User: Which surface does this minibinder cover on its target, a DUF952 domain-containing protein from Chloropicon?

Target: MYYHLVPQTEWRLCQEEGKPYYPKTYEADGFTHLSDNTDVLLSIGNHFYKTIPGRFLVLEVDPARLTSEVKLEPAAPVGEIKPHDTIDEKLFPHCYGPIDLASVVKELKVDRSDDDGAFLGLEKA

Starting binder: GMEALLRAIDELFEDAVATVRRMKSVRSRKQFVRMAYNLTRFNLRGLLEENGGNPELRRKAEEVVRRWEEVKREIMSEQ

Here is the predicted structure of the unmutated complex.
């Protein structure tokens, strides 16, 4: 399974309109970022989204239900330097299209601090 | 003002670098730095558009992107 961090209001709007979800970065990146690591998504939330009010979700995405190609691409090498982790040939999943509504098998609620909005963990929706 | 904005950009960059260096897993650090780099570029592009392509802001954004590329290179080369 893959995961994607999203504001709940944006996801609900897509569901209400029957439209697939394009993250705001899609136009700049040319693909949708997916992750197999929810702890990394919590860290991203804490760094970039902690001050943004409202509920966030982590979507659990079944890649077999996506209509767009998912490429497992290497961590981007910088010049001639490449990752040396041969046991972890794990690549990062890029979806070259939106997240289809039908691809989301679960919504995980992000537990946030009432004090400062910190992303504390995930609760099952 | 512009000076405060430029300082905030530096502080956000330094905070992100500190965050990635505290992560214990090589895999987590690589995934974080890549996502953070993309989001930083996205946010800097938005700031430039909001500020009419201000030359001082553009120079700062280019510097921060270059510094991020150095950090990303370091993290991606880890084993």
């Amino acid at each position: 399974m893959y995961y994607h961090l999203v504001p709940q209001t944006e996801w609900r709007l897509c569901q209400e309109e029957g439209k697939p979800y394009y993250p705001k970065t899609y136009e700049a990146d040319g693909f949708t970022h997916l992750s197999d690591n929810t702890d990394v998504l919590l860290s991203i939330g804490n760094h970039f989204y902690k001050t943004i009010p409202g509920r966030f979700l982590v979507l659990e995405v079944d890649p077999a239900r996506l209509t767009s190609e998912v490429k497992l691409e290497p961590a981007a090498p910088v010049g001639e330097i490449k990752p040396h982790d041969t046991i972890d040939e794990k690549l990062f999943p890029h979806c070259y299209g939106p997240i289809d509504l039908a691809s989301v098998v679960k919504e995980l609620k992000v537990d946030r601090s009432d004090d400062d909005g910190a992303f504390l963990g995930l609760e099952k929706a | 003002g512009m000076e405060a904005l430029l300082r905030a950009i530096d502080e956000l960059f330094e905070d992100a670098v500190a965050t990635v260096r505290r992560m214990k897993s090589v895999r987590s650090r690589k995934q974080f730095v890549r996502m953070a780099y993309n989001l930083t570029r996205f946010n800097l592009r938005g700031l430039l558009e909001e500020n009419g392509g201000n030359p001082e802001l553009r120079r700062k954004a280019e510097e921060v992107v270059r510094r991020w590329e150095e950090v990303k290179r370091e993290i991606m080369s880890e084993q």

Advisor: The binder's second helix lies across a hydrophobic patch formed by target Val40, Leu41, Ile44 and Phe48, and extends to a neighboring cluster of His33, Phe92 and His94. Its first helix meets target His47. All structures and effects here come from a prediction model, not measurement, and real binding may differ.

User: Taking the starting binder as the parent, to be replaced whenever a mutant improves on it, what does p.Asp15Glu do?

Advisor: Predicted affinity stays about level. In the first helix, Asp15 rests against target His47 and hydrogen bonds to it. The longer glutamate only grazes that ring, and binder Leu39 loses contact with target Ile44, so neither interaction seems decisive.

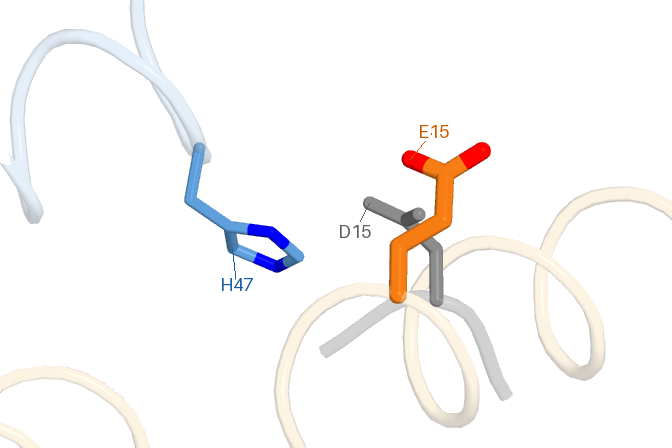
Binder p.Asp15Glu beside target His47, with the old side chain gray, the new one orange and the target blue. In every panel, a dashed line is a polar contact in that particular model; the description keeps to bonds found in a majority of the models.

User: What about p.Lys72Arg?

Advisor: There is little change in predicted affinity. Lys72, in the third helix, has no consistent partner, whereas arginine forms a salt bridge with target Asp85. The binder also shifts, and its Arg34 loses a hydrogen bond to target His94, perhaps cancelling the gain.

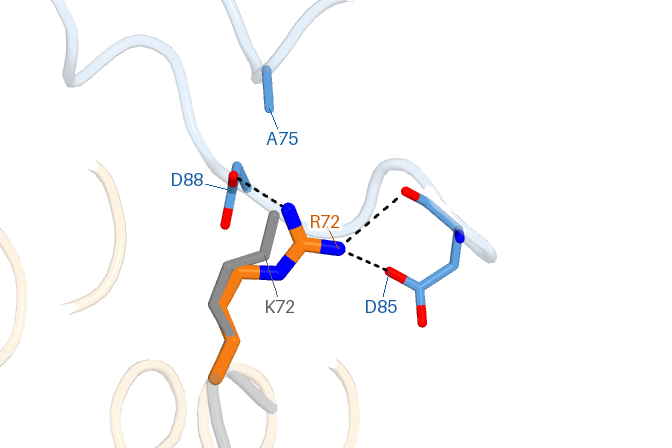
Binder p.Lys72Arg near target Ala75, Asp85 and Asp88, with the parent overlaid on the new pose.

User: And p.Phe32Met + p.Asn38Gln + p.Gln79Met?

Advisor: Predicted affinity decreases, and the mutant cannot be placed reliably. In the parent's second helix, Phe32 covers target Ser43 and Ile44, while Asn38 hydrogen bonds to target His33. The binder's terminal Gln79 has no lasting contact, making the other changes likelier causes, though none is isolated.

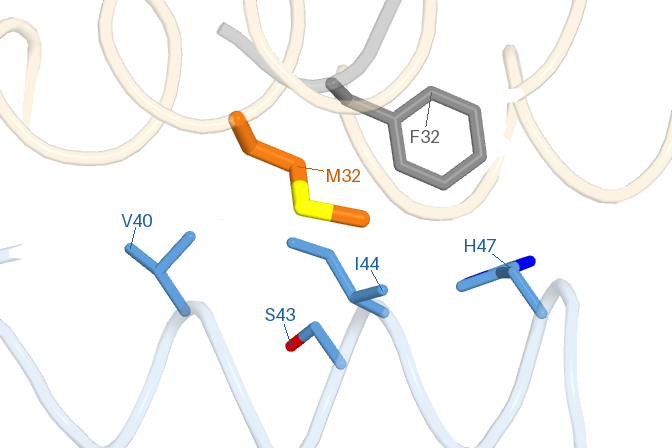
Binder p.Phe32Met among target Val40, Ser43, Ile44 and His47.

User: How does p.Glu14Gln + p.Gln31Leu + p.Asn43Ile fare?

Advisor: It decreases predicted affinity and leaves the binding geometry uncertain. Binder Gln31 originally lies against target Val40 and Phe92, binder Asn43 skims target Phe48, and binder Glu14 has no regular partner. Two interface amides become hydrocarbons, but the blame cannot be assigned.

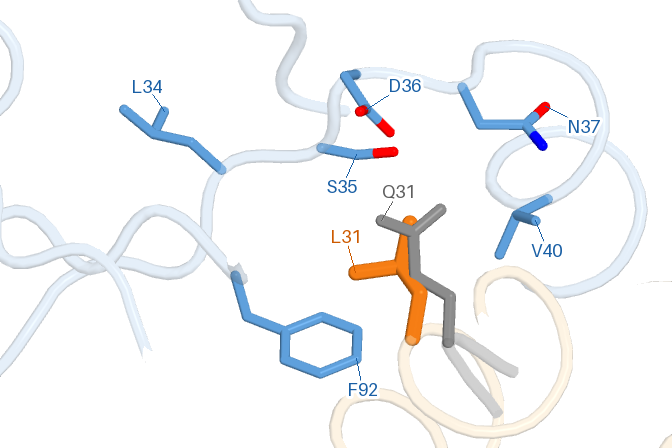
Binder p.Gln31Leu near target Asp36, Asn37, Val40 and Phe92.

User: What does p.Asn43Thr do alone?

Advisor: Predicted affinity decreases, with no dependable placement. Asn43 only brushes target Phe48, so contacts do not explain this. Threonine's branching near the backbone may fit this part of the second helix poorly.

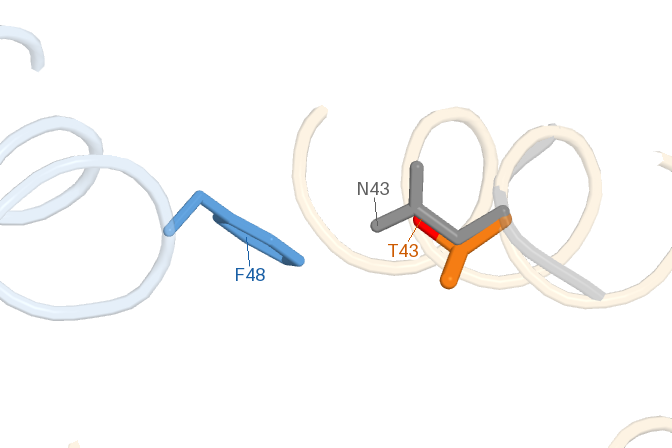
Binder p.Asn43Thr overlaid on the parent's pose beside target Phe48.

User: And p.Arg34Gln + p.Leu39Phe + p.Met76Gln?

Advisor: Here predicted affinity decreases, and the arrangement is unresolved. The parent's Arg34 leans on target Phe92 and hydrogen bonds to His94. Its Leu39 sits against target Ile44 and Phe48, and its Met76 hardly reaches target Ala75. Either second-helix change could disturb the central interface, but their effects are entangled.

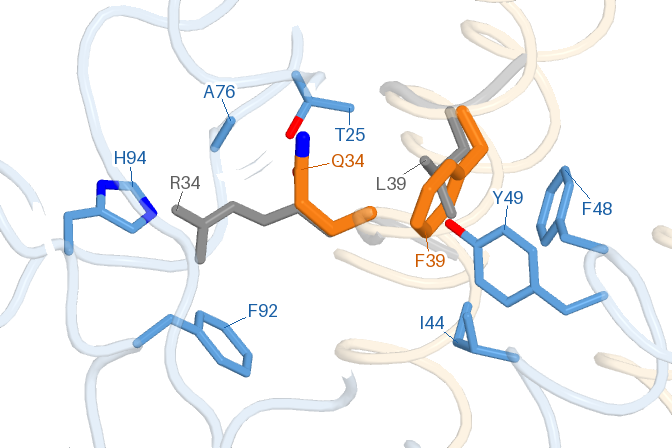
Binder p.Arg34Gln + p.Leu39Phe overlaid on the parent's pose near target Ile44, Phe48, Phe92 and His94.

User: What happens with p.Arg27Asn?

Advisor: Predicted affinity holds steady. At the start of the second helix, Arg27 forms a salt bridge with target Asp36 but also approaches the target's positive Lys90. Asparagine gives up the bridge and hydrogen bonds to that lysine, plausibly an even trade.

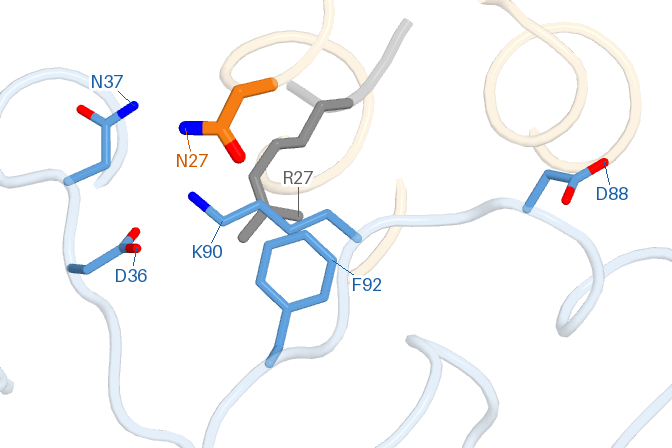
Binder p.Arg27Asn near target Asp36 and Lys90.

User: How about p.Lys72Tyr?

Advisor: Predicted affinity increases, and this mutant becomes the parent. Where lysine had no stable contact, tyrosine hydrogen bonds to the backbone of target Ala76 and lies against Val78. A ring with a polar tip seems well suited to tying the third helix to this loop. Binder Arg34 also gains contact with target Ala75, while binder Leu39 leaves target Ile44.

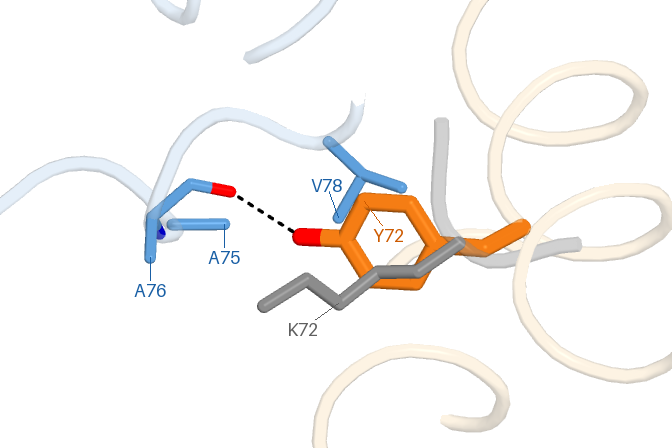
Binder p.Lys72Tyr beside target Ala75, Ala76 and Val78.

User: What comes of p.Ser28Trp + p.Gln31Tyr + p.Arg34Tyr?

Advisor: Predicted affinity is essentially unchanged, so the parent stays. Binder position 28 trades a hydrogen bond to target Asn37 for contact with Asp39. Binder Tyr31 spreads toward target Lys90 and Pro93, keeping the bond to Asp36 but losing that to Asn37. Binder Tyr34 bonds to target His94, where arginine in this parent also bonds to His33. Broader packing may merely offset the lost hydrogen bonds.

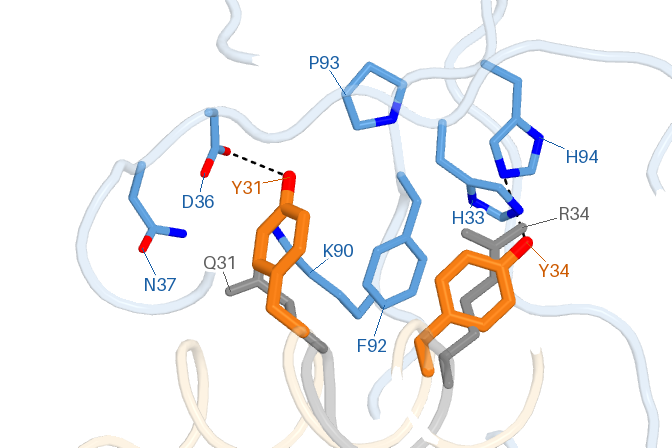
Binder p.Gln31Tyr + p.Arg34Tyr among target His33, Asp36, Phe92 and His94.

User: And p.Gln31Glu?

Advisor: This leaves predicted affinity much the same. Glutamine's hydrogen bonds to target Asp36 and Asn37 give way to one with Ser35, while contact with Val40 and Phe92 persists. The new negative charge near target Asp36 appears tolerated.

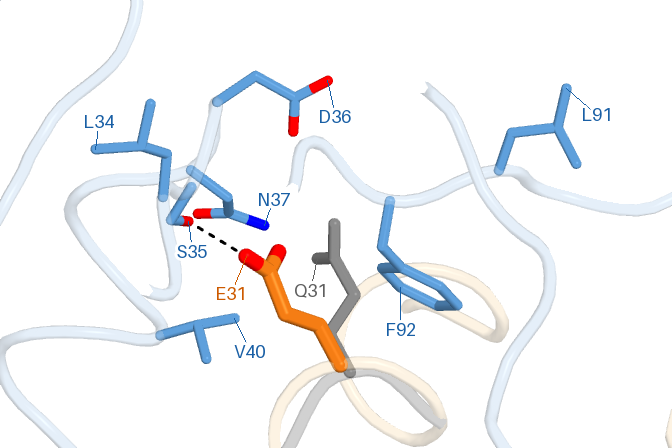
Binder p.Gln31Glu near target Ser35, Asp36, Val40 and Phe92.

User: What does p.Ala36Leu do?

Advisor: Predicted affinity decreases sharply, and no reliable complex emerges. Ala36 in the second helix sits directly against target Phe48. Its methyl group probably permits a close approach that leucine obstructs.

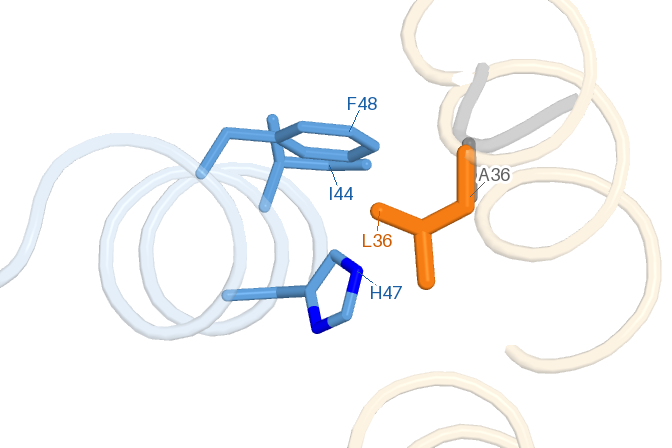
Binder p.Ala36Leu overlaid on the parent's pose near target Ile44, His47 and Phe48.

User: And p.Phe32Gly?

Advisor: There is a large decrease in predicted affinity, with the binder's position uncertain. Glycine removes the ring covering target Ser43 and Ile44, and its flexibility may also weaken the second helix.

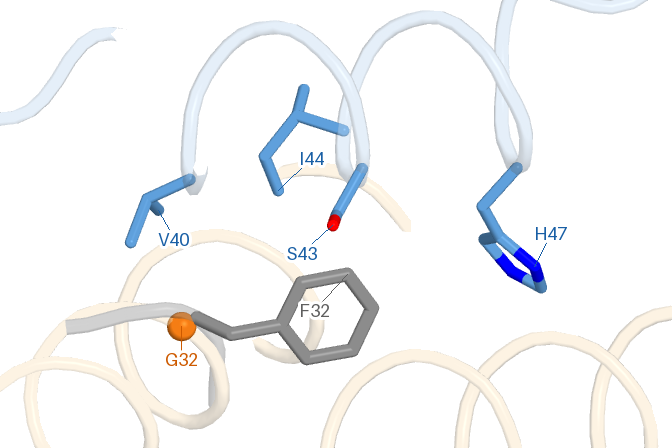
Binder p.Phe32Gly overlaid on the parent's pose near target Ser43, Ile44 and His47.

User: How does p.Leu12Thr + p.Phe42Gln + p.Met76Gln compare?

Advisor: Predicted affinity decreases steeply, without a trustworthy binding mode. In the parent, Leu12 meets target His47, Phe42 meets target Thr25 and Ala28, and Met76 meets target Ile87. Making all three polar probably removes useful hydrophobic packing, though their shares are unknown.

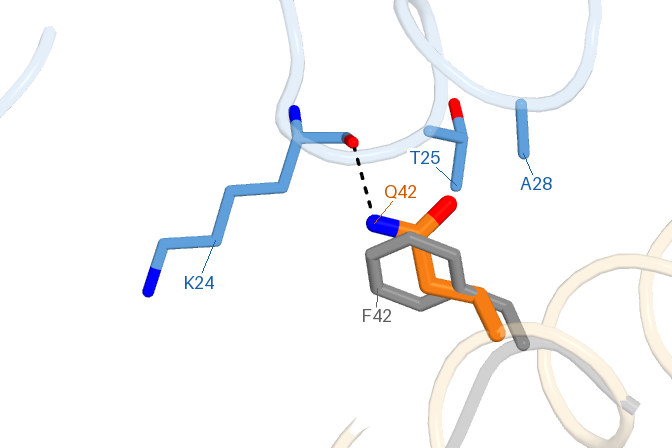
Binder p.Phe42Gln beside target Lys24, Thr25 and Ala28.

User: What about p.Met23Asn + p.Glu69Pro + p.Tyr72His?

Advisor: The combination greatly decreases predicted affinity and cannot be positioned with confidence. Binder Met23 only skims target Ser43, but binder Glu69 and Tyr72 both touch target Val78. Proline may distort the third helix, and histidine may fall short of the target Ala76 backbone. Neither explanation is tested separately.

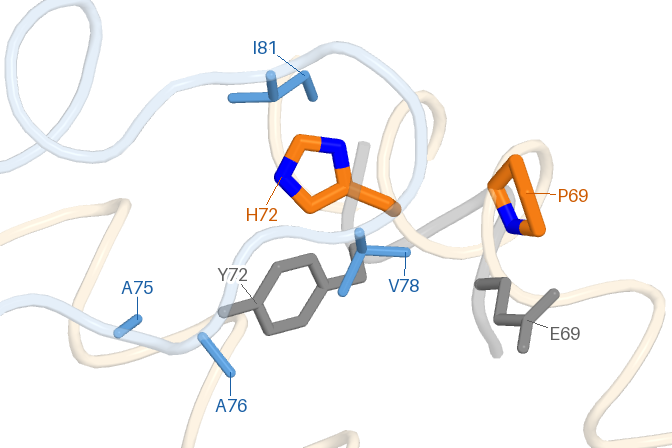
Binder p.Glu69Pro + p.Tyr72His overlaid on the parent's pose near target Ala76 and Val78.

User: What happens with p.Arg34Glu?

Advisor: Predicted affinity increases greatly, making this the new parent. Glutamate keeps arginine's contacts with target Ala75 and Phe92 and the hydrogen bond to His94, and touches His33 without bonding to it. Elsewhere, binder Arg27 gains a bond to the target Leu91 backbone, binder Lys30 reaches target Phe92, and binder Gln31 bonds to target Ser35, while binder Leu12 loses its backbone bond to target His47. A shorter, acidic side chain may suit the histidine pair and let the helix settle more closely.

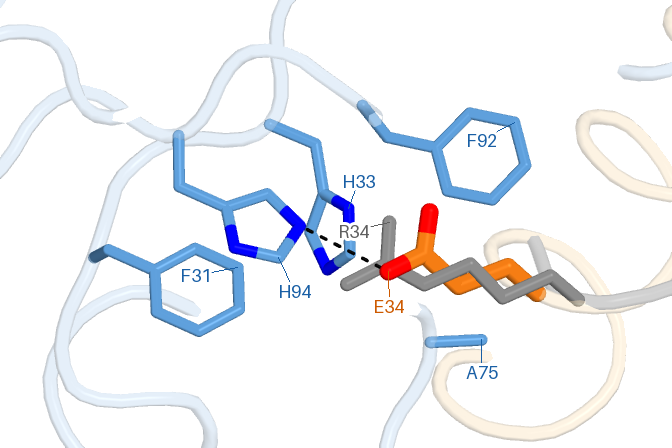
Binder p.Arg34Glu among target His33, Ala75, Phe92 and His94.

User: And p.Phe42Trp?

Advisor: Predicted affinity decreases. Phenylalanine touches target Lys24, Thr25 and Ala28, whereas tryptophan loses Ala28. The larger ring may fit this loop less well, even though binder Tyr72 gains contact with target Ala75.

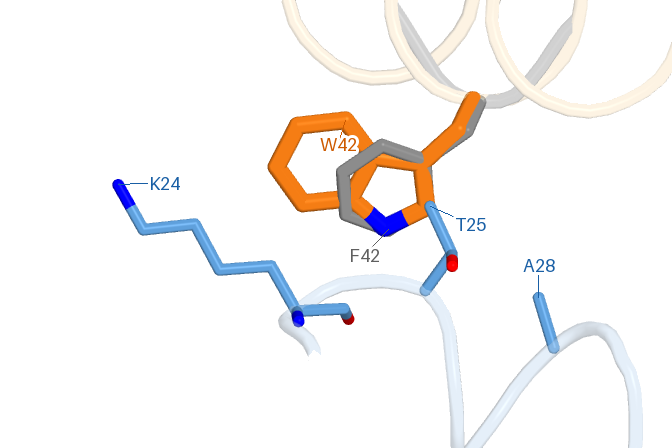
Binder p.Phe42Trp beside target Lys24, Thr25 and Ala28.

User: What does p.Leu39Phe do by itself?

Advisor: It brings a large decrease in predicted affinity. Leucine rests on target Phe48, and phenylalanine additionally reaches Thr25 and Ile44, so the contacts alone do not explain the loss. A rigid ring may crowd a space that leucine fills comfortably.

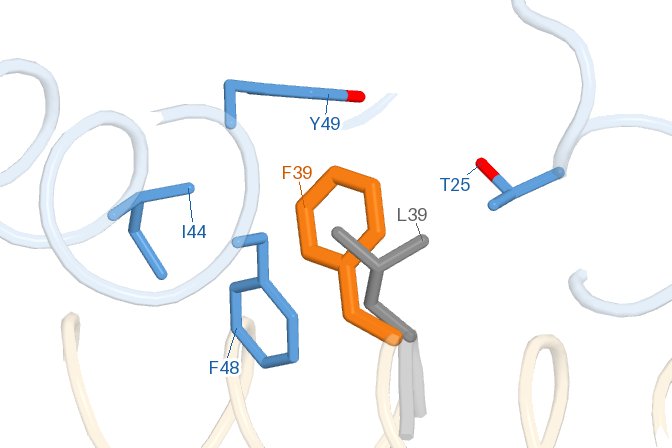
Binder p.Leu39Phe among target Thr25, Ile44, Phe48 and Tyr49.

User: How about p.Met2Ile?

Advisor: Predicted affinity hardly moves, and the change is not kept. Neither side chain at this end of the first helix holds a target contact. Binder Lys30 gains a salt bridge with target Asp88 and binder Glu34 leaves target Ala75, with no evident net benefit.

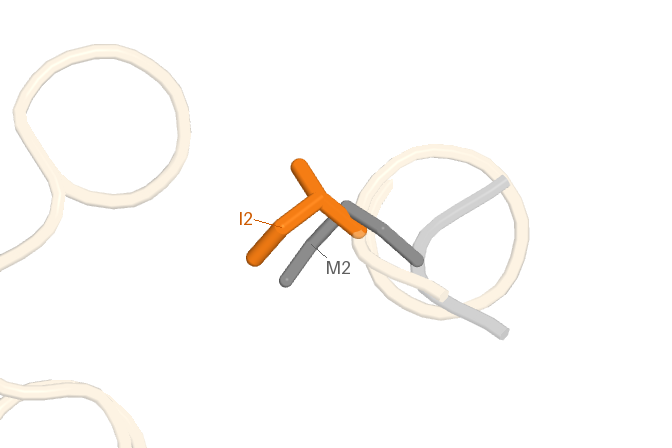
Binder p.Met2Ile, with no target residue close enough to draw.

User: And p.Met23His + p.Asn38Asp + p.Glu69Asn?

Advisor: Predicted affinity increases, and all three changes carry forward. In the binder's loop, Met23 only grazes target Ser43, whereas histidine hydrogen bonds to it and also meets Asp39 and Val40. Binder Asp38 turns a faint contact with target His33 into a hydrogen bond, despite lying against the target's negative Asp29. Binder Asn69 preserves contact with target Val78. The new bonds plausibly help, but no single change can take the credit.

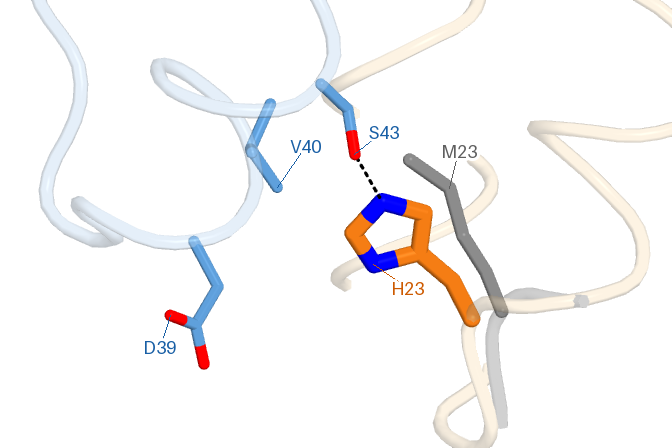
Binder p.Met23His beside target Asp39, Val40 and Ser43.

User: Which design is best overall, and what does this target want from a binder?

Advisor: The best carries p.Met23His + p.Arg34Glu + p.Asn38Asp + p.Glu69Asn + p.Lys72Tyr, with a confidently modelled interface and a large increase in predicted affinity over the start.

Final binder: GMEALLRAIDELFEDAVATVRRHKSVRSRKQFVEMAYDLTRFNLRGLLEENGGNPELRRKAEEVVRRWNEVYREIMSEQ

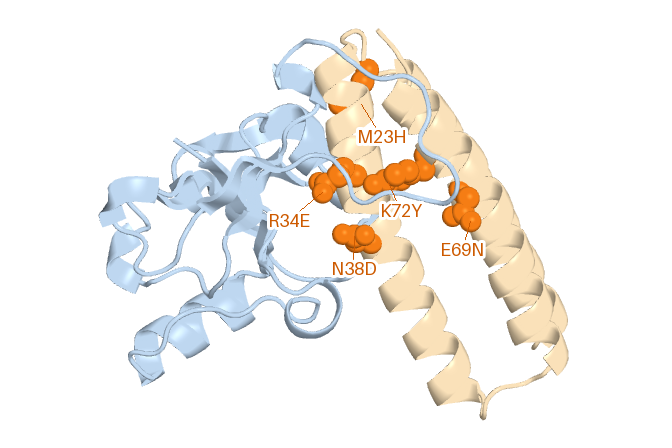
The final complex, with the target pale blue, the binder pale orange and side chains that differ from the start as orange spheres.

The predictions favor a closely fitted hydrophobic face on the binder's second helix: Phe32 and Met35 over target Ile44, a small Ala36 and an aliphatic Leu39 against target Phe48, and Phe42 by target Lys24 and Thr25. They disfavor the bulkier replacements tried at binder positions 36, 39 and 42, along with glycine at 32 and threonine at 43.

Around that face, the clearest predicted gains come from binder Glu34 at target His33 and His94, and binder Tyr72 at target Ala76 and Val78. Binder His23, Asp38 and Asn69 are favored as a group, while positions 15, 27 and 31 tolerate some polar alternatives. Extra contacts alone do not ensure higher predicted affinity, so the advice from these predictions is to preserve side-chain size in the hydrophobic center and match the polar groups around it.